# Designing an antibody against a BolA family protein

The target is a BolA family protein from Alphaproteobacteria: MNRAKRMETLIRNALSPTHLQVVDESARHAGHSGARPEGETHFKIVAVCPSFEGRGRAERHRVVYALLDQELRQGLHALSLDLASPSELGSPQSPQS

The starting antibody Fv is: VH: EVQLVESGGGLVQPGGSLRLSCAASGFTFSVYSMHWVRQAPGKGLEWVARIYAYNGYTNYADSVKGRFTISADTSKNTAYLQMNSLRAEDTAVYYCAREDYTEFTDDEWYWGQGTLVTVSS VL: DIQMTQSPSSLSASVGDRVTITCRASQDIGDDWAWYQQKPGKAPKLLIYSFAPSLSGVPSRFSGSGSGTDFTLTISSLQPEDFATYYCQQDYSSPLTFGQGTKVEIK

Predicted structure:
């Protein structure tokens, strides 16, 4: 199981998101600090979780970093996070193109 | 490398309209929330709008609500700001920005260079 | 809307000085703050947010602290490239708001 799938499983089990995307951006960071030849070092995660209601952005980040601590110890170098609660979603402006 | 390039600024009369574009490259555009932030000449920063990555939900500053519309076209990796009913107080440099709380490894900006909008009679 | 008030509005300092800029929010925003640097004619650059793991790439002389309503940006030993305007920002709630800015100038 690759890192993306492991992280997806961890997040789904712990946070029960209504939306989750885990995207490997490692190839776009080749040559940057923290990049490795084996890849799987830079990820973007988008999650919408009911459990984030009433929590600030910094607290949500701490929850996810703690959840993924083992991956951070084992070569995950960078996480870009977009973490929302369902109630924060405003009116849709337009469908995604 | 992450790049954001704004375009579409210019001189426009009060009551007019203008559409700004923010062409993005170097990242997976569809999974990043995008912002517009403006700065009037000699003044501080003012947040204008955000579009959420996953579903295109939007939020606006009260000063522009009902007049400005943020949007994104993921097939073109481009965010937009449609500005209607422009006023003199909308005169500013408009920056697009990618929301990101990860690294700046090469001192690169997650902001574009900005495009100037001047609203004057 | 949450107001962010910076102090001082400007300061003069020499290379090597320790500089502290403060920011006060009009309500408790917990840890949902960030600091930006802007040089003339350039876009702002994110320096520090409250949860900033060591992956940020920002020089170690920059540090941020605080929670609730009061926070600080500290530059431990000012360098020539640090002369700029600094903004605090909250993203606790929409609309996101910035402080009015603190201009750091050469003494």
């Amino acid at each position: 199981m690759n890192r993306a799938k492991r992280m997806e499983t961890l997040i789904r089990n712990a946070l029960s998101p209504t939306h989750l995307q885990v995207v490997d951006e490692s190839a776009r960071h080749a040559g940057h600090s923290g990049a490795r030849p084996e890849g799987e070092t830079h990820f973007k995660i988008v999650a919408v979780c009911p459990s984030f209601e009433g929590r600030g952005r910094a607290e949500r980040h701490r929850v996810v970093y703690a959840l993924l601590d083992q991956e951070l110890r084992q070569g995950l170098h960078a996480l870009s996070l977009d973490l929302a609660s369902p109630s924060e979603l405003g009116s849709p402006q337009s469908p995604q193109s | 490398e992450v790049q954001l390039v704004e375009s579409g600024g210019g001189l426009v009369q009060p009551g007019g309209s203008l559409r700004l574009s923010c062409a993005a490259s170097g990242f997976t555009f569809s999974v990043y929330s995008m912002h517009w932030v403006r700065q009037a000449p000699g003044k501080g920063l003012e947040w204008v709008a955000r579009i959420y990555a996953y579903n295109g939900y939007t939020n606006y500053a009260d000063s522009v609500k009902g007049r400005f519309t943020i949007s994104a076209d993921t097939s073109k990796n481009t965010a937009y700001l449609q500005m209607n009913s422009l006023r003199a107080e909308d005169t500013a440099v408009y920056y697009c920005a990618r929301e990101d709380y990860t690294e700046f490894t090469d001192d690169e900006w997650y902001w574009g260079q900005g495009t100037l909008v001047t609203v004057s009679s | 809307d949450i107001q962010m008030t910076q102090s001082p509005s400007s300061l003069s300092a020499s290379v090597g000085d320790r500089v502290t800029i403060t920011c006060r929010a009009s309500q408790d925003i917990g840890d949902d703050w960030a600091w930006y640097q802007q040089k003339p004619g350039k876009a702002p650059k994110l320096l520090i947010y409250s949860f900033a793991p060591s992956l940020s790439g920002v020089p170690s002389r920059f540090s941020g602290s605080g929670s609730g309503t009061d926070f600080t940006l500290t530059i431990s030993s000012l360098q020539p490239e640090d002369f700029a305007t600094y903004y605090c920002q909250q993203d606790y709630s929409s609309p996101l708001t910035f402080g009015q800015g603190t201009k750091v100038e050469i003494k």

Every structure here is computed, and every change in binding is a prediction rather than a measurement.

## Polar contacts across the interface

We begin with light-chain D32L, numbering sequentially along each chain. This CDR-L1 aspartate lies against the target's Gly56 and Arg57 and hydrogen-bonds to the backbone of Arg57 and Ala58. The variant ranks far lower than the starting design, and no reliable pose emerges. Aspartate is well suited to capping the exposed backbone NH groups at the start of a helix, which is probably its role here. Leucine cannot accept those bonds.

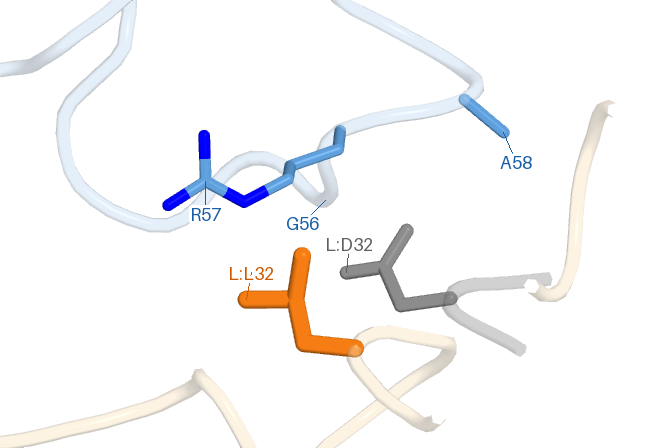
Light-chain D32L, with the old side chain in gray, the new one in orange, and target Gly56, Arg57 and Ala58 in blue. Here and below, any dashes link polar atoms that lie close in one sampled model; the text goes by what most predictions agree on, which may be fewer bonds.

Next is heavy-chain Y32I, in CDR-H1. The tyrosine hydrogen-bonds to target Glu25 and rests against both Glu25 and Lys44. The predicted effect is strongly negative, again without a dependable pose. Isoleucine has neither the ring's reach nor its hydroxyl, and either could matter.

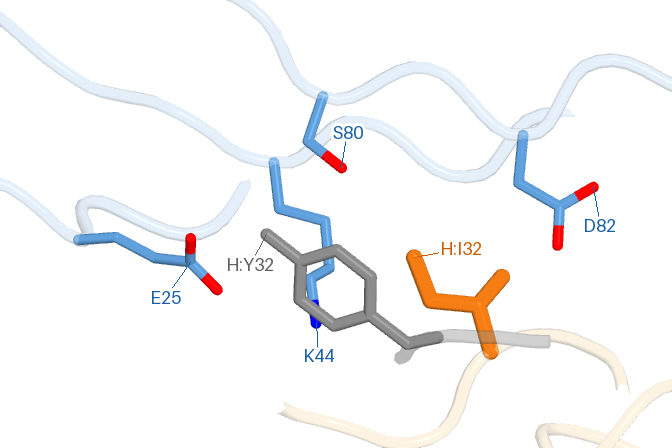
Heavy-chain Y32I with target Glu25, Lys44, Ser80 and Asp82.

In CDR-H3, heavy-chain D100F replaces an aspartate that hydrogen-bonds to target Ser80. This is a poorer predicted binder. The phenylalanine finds no lasting contact, the pose moves, and heavy-chain Tyr32 and Tyr54 lose hold of target Glu25 and Val48, respectively. The small polar residue seems to help seat the antibody.

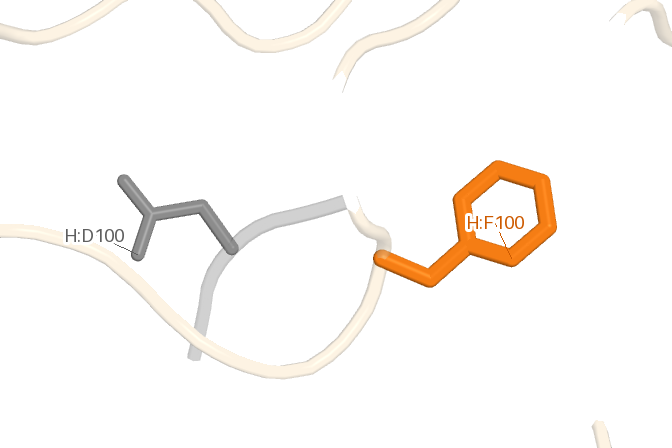
Heavy-chain D100F, with the old binder laid onto the new pose and no target residue near enough to draw.

Light-chain D32E lengthens the aspartate beside target Gly56, Arg57 and Ala58 by one methylene, keeping the charge. The result is a large predicted loss. Glutamate makes the same local contacts, so these do not explain it. Elsewhere, heavy-chain Arg50 loses its salt bridge to target Asp82, while heavy-chain Thr58 gains a backbone bond to target Ser91. Perhaps the longer side chain reaches the helix only with strain. We still have the starting design.

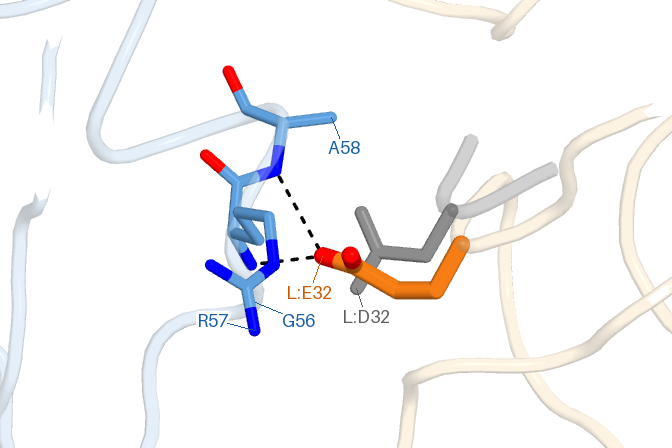
Light-chain D32E with target Gly56, Arg57 and Ala58.

## CDR-H2, between the sheet and the tail

Heavy-chain Y52R changes a tyrosine that only grazes target Glu88. The variant ranks higher and becomes the best design so far. Arginine packs against target Leu89, with no salt bridge to Glu88 appearing. Heavy-chain Gly56 and Thr58 also form backbone hydrogen bonds with Gln93 and Ser91 in the target's C-terminal tail. The flexible side chain may let that tail settle along the loop.

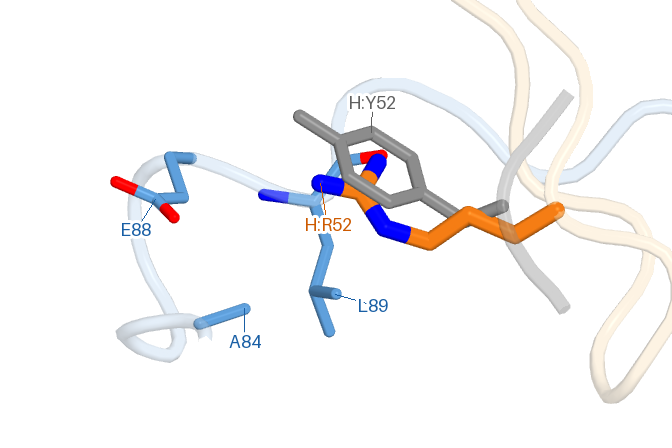
Heavy-chain Y52R with target Ala84, Glu88 and Leu89.

Onto that design go heavy-chain Y54W + T58A + T105G and light-chain F51L. In the heavy chain, Tyr54 touches target His19 and Val46, Thr58 bonds to the backbone of target Ser91, and Thr105 has no stable contact. Light-chain Phe51 lies on target Arg57, Ala58 and His61. Together they give a predicted gain, and all four are carried forward.

The tryptophan adds packing on target Val48 and Asp82 and a hydrogen bond to Asp82, as suits a broad ring with an NH donor. The alanine keeps the backbone-to-backbone bond, the glycine brushes target His77 and Ala78, and the leucine trades target Arg57 for Arg62. Heavy-chain Glu103 also pairs its backbone with that of target Leu79. We cannot credit any single mutation.

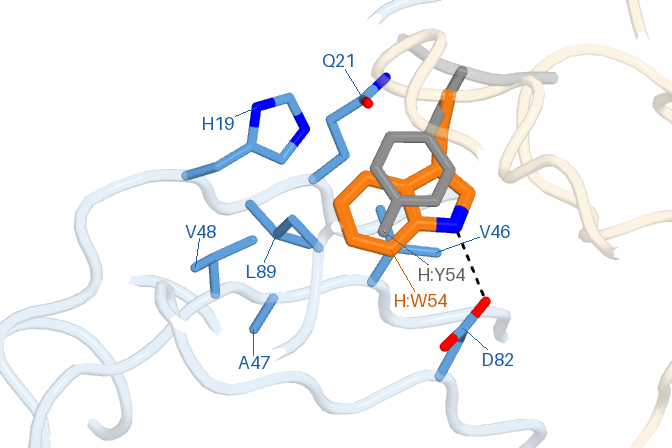
Heavy-chain Y54W with target His19, Gln21, Val46, Ala47, Val48, Asp82 and Leu89.

Heavy-chain W54R now replaces that tryptophan, which spans target His19, Val46, Val48 and Asp82. The predicted effect is negative, so tryptophan stays. Arginine retains only His19 and does not pair with Asp82. This valine-lined patch of sheet apparently prefers a wide aromatic surface to a positive charge.

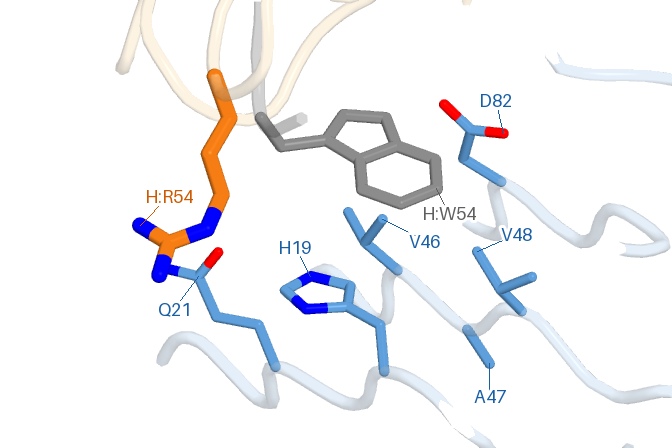
Heavy-chain W54R with target His19, Gln21, Val46, Ala47, Val48 and Asp82.

## The heavy-chain loops along the sheet

Heavy-chain V31I enlarges a CDR-H1 valine that touches target Lys44. It ranks about level with the best design so far and is not kept. Isoleucine also reaches target Val23, but heavy-chain Thr28 loses a hydrogen bond to target Glu25, and the two changes may cancel.

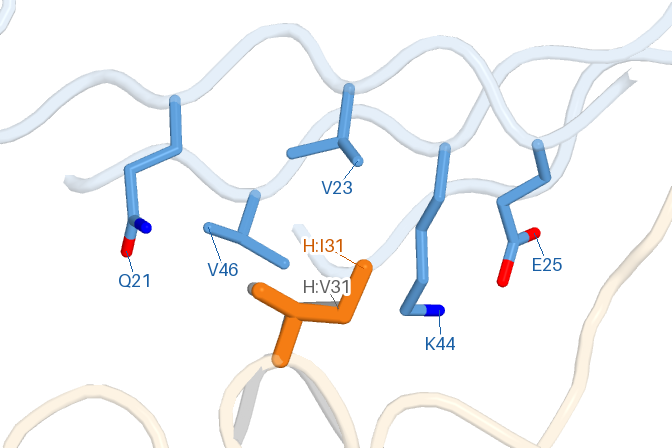
Heavy-chain V31I with target Gln21, Val23, Glu25, Lys44 and Val46.

Nearby, heavy-chain F27W alters a phenylalanine in faint contact with target Arg28. Predicted binding is essentially unchanged, and we keep phenylalanine. The larger ring is just as peripheral, so it presumably has little to add. In the heavy chain, Thr102 gains a hydrogen bond to target Ser80 and Thr28 loses one to target Glu25.

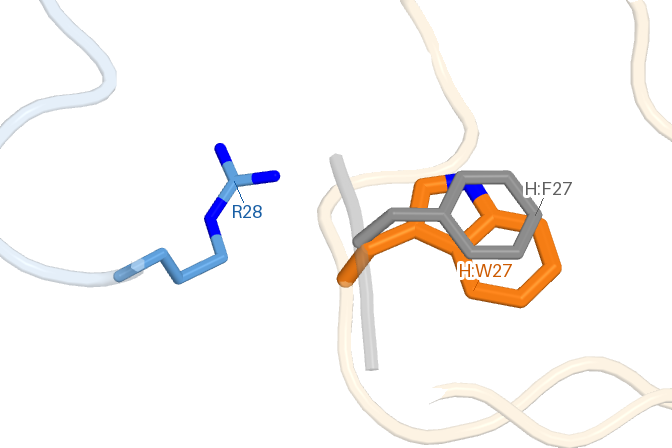
Heavy-chain F27W with target Arg28.

Now consider heavy-chain G56S + N59Y + T102S + F104N. In CDR-H2, Gly56 and Asn59 bond to the backbone of target Gln93 and Glu88, respectively. In CDR-H3, Thr102 touches target Ala78 and Ser80, and Phe104 touches target Leu72. The predicted effect is neutral, and none is adopted.

Ser56 lets go of the tail, Tyr59 preserves the Glu88 bond, Ser102 touches only Ser80, and Asn104 exchanges Leu72 for packing and a hydrogen bond at target His77. CDR-H1 gains contacts while some with target Asp82 and Ser91 disappear. Helpful and harmful mutations could be masking each other.

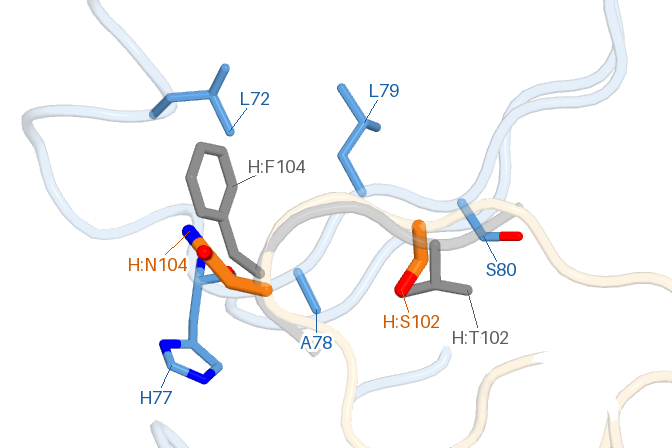
Heavy-chain T102S and F104N with target Leu72, His77, Ala78, Leu79 and Ser80.

Heavy-chain Y101L concerns a CDR-H3 tyrosine that packs against target Arg57 and His61 and pairs its backbone with target Leu81. The variant ranks lower and is set aside. Leucine only skims these residues, and the neighbouring backbone bond from heavy-chain Glu103 to target Leu79 also goes. A flat ring suits arginine and histidine, and probably holds the loop in register with the target's strand.

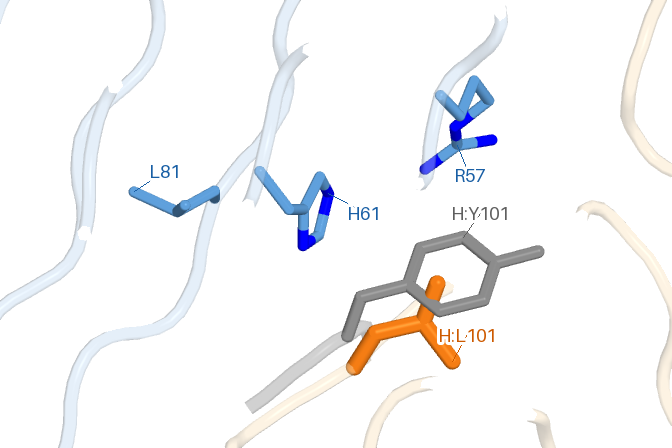
Heavy-chain Y101L with target Arg57, His61 and Leu81.

## CDR-H2 around target Leu89

With heavy-chain N55L, we change an asparagine that hardly meets target Val48 and Leu89. This is a better predicted binder, and it becomes the best design so far. Leucine packs on target His19 and Leu89, plausibly filling a nonpolar space that the amide used poorly. Heavy-chain Val31 picks up target Val23. The salt bridge from heavy-chain Arg50 to target Asp82 is lost, which suggests it is dispensable here.

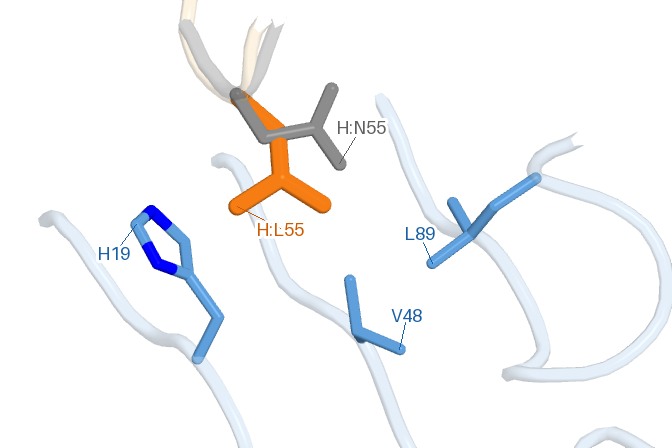
Heavy-chain N55L with target His19, Val48 and Leu89.

Heavy-chain A58T restores the original threonine where alanine has a backbone bond to target Ser91. There is no clear predicted gain or loss, so alanine remains. Threonine adds another bond to Ser91 and touches target Gln93, to little apparent benefit. The main-chain bond, which both residues supply, may be what counts.

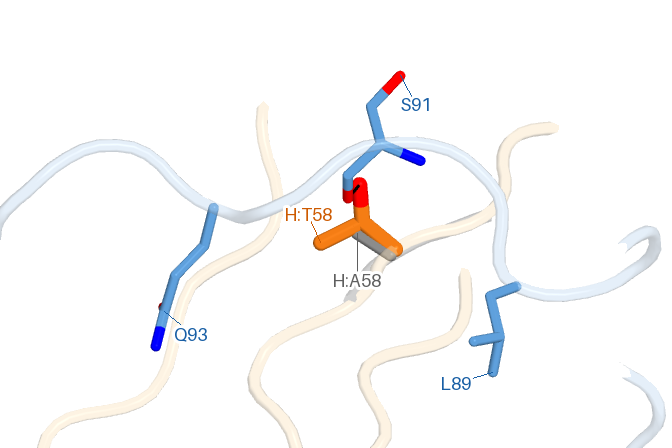
Heavy-chain A58T with target Leu89, Ser91 and Gln93.

Next door, heavy-chain Y57R replaces a tyrosine lying on target Leu89, Ser91 and Pro92. The ranking hardly moves, and tyrosine is retained. Arginine keeps Leu89 and Pro92 and hydrogen-bonds to the backbone of target Gly90. Either long side chain seems able to support the tail.

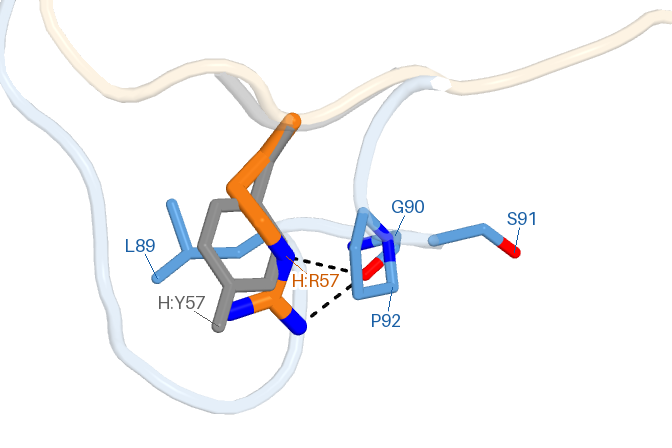
Heavy-chain Y57R with target Leu89, Gly90, Ser91 and Pro92.

## CDR-L1 and CDR-H1

Light-chain D32F puts a ring in place of the aspartate that touches target Gly56 and bonds to the backbone of Arg57 and Ala58. The variant is a much poorer predicted binder and is dropped. Phenylalanine touches Arg57 but makes neither hydrogen bond, and CDR-H3 loses packing on target His61 and Ser80. Taken with leucine and glutamate, this suggests the site needs both a carboxylate and a short reach.

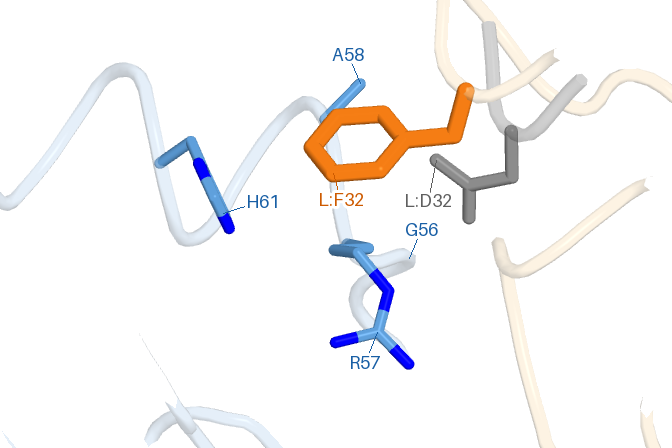
Light-chain D32F with target Gly56, Arg57, Ala58 and His61.

Heavy-chain V31S swaps out a valine resting on target Val23 and Lys44. The predicted effect is negligible, and valine stays. Serine makes only glancing contact with those residues and target Val46. Since isoleucine was also neutral, packing here probably contributes little.

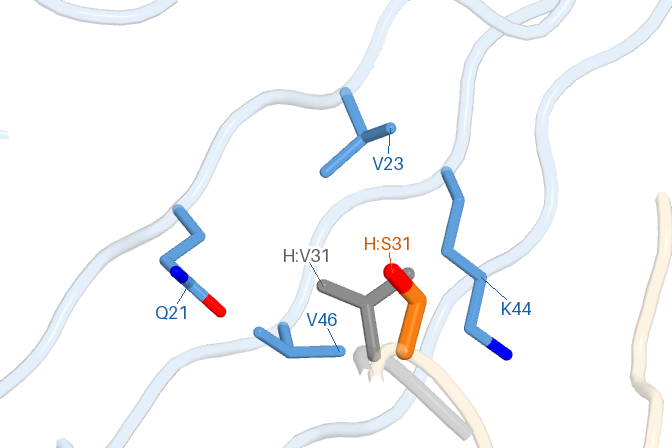
Heavy-chain V31S with target Gln21, Val23, Lys44 and Val46.

## The interface as a whole

The best design overall carries heavy-chain Y52R + Y54W + N55L + T58A + T105G and light-chain F51L. It ranks far higher than the start, and its interface is predicted with confidence.

Its sequence is: VH: EVQLVESGGGLVQPGGSLRLSCAASGFTFSVYSMHWVRQAPGKGLEWVARIRAWLGYANYADSVKGRFTISADTSKNTAYLQMNSLRAEDTAVYYCAREDYTEFGDDEWYWGQGTLVTVSS VL: DIQMTQSPSSLSASVGDRVTITCRASQDIGDDWAWYQQKPGKAPKLLIYSLAPSLSGVPSRFSGSGSGTDFTLTISSLQPEDFATYYCQQDYSSPLTFGQGTKVEIK

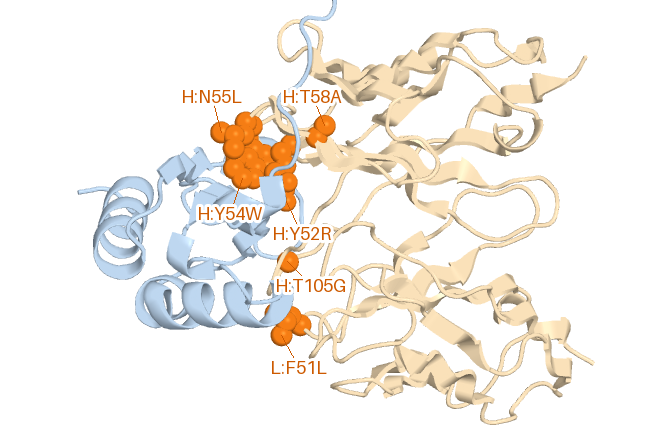
The final complex, with the target in pale blue, the binder in pale orange, and side chains that differ from the start as orange spheres.

So what does this target want? At the helix beginning with its Arg57, the predictions favor aspartate at light-chain 32 to cap the backbone, and an aromatic ring at heavy-chain 101 against target Arg57 and His61. Along the sheet, they favor heavy-chain Tyr32 at target Glu25 and Lys44, and the small, polar heavy-chain Asp100 at target Ser80.

Around target His19, Val46, Val48 and Leu89, the predictions favor packing by CDR-H2: a broad aromatic at heavy-chain 54, leucine at 55 and arginine at 52. Heavy-chain 27, 31, 57 and 58 tolerate the substitutions tried, and extra contacts there bring no predicted gain.

The predictions argue against lengthening light-chain Asp32 or making it hydrophobic, trading heavy-chain Tyr32 or Tyr101 for aliphatic residues, and placing a bulky ring at heavy-chain 100 or arginine at heavy-chain 54.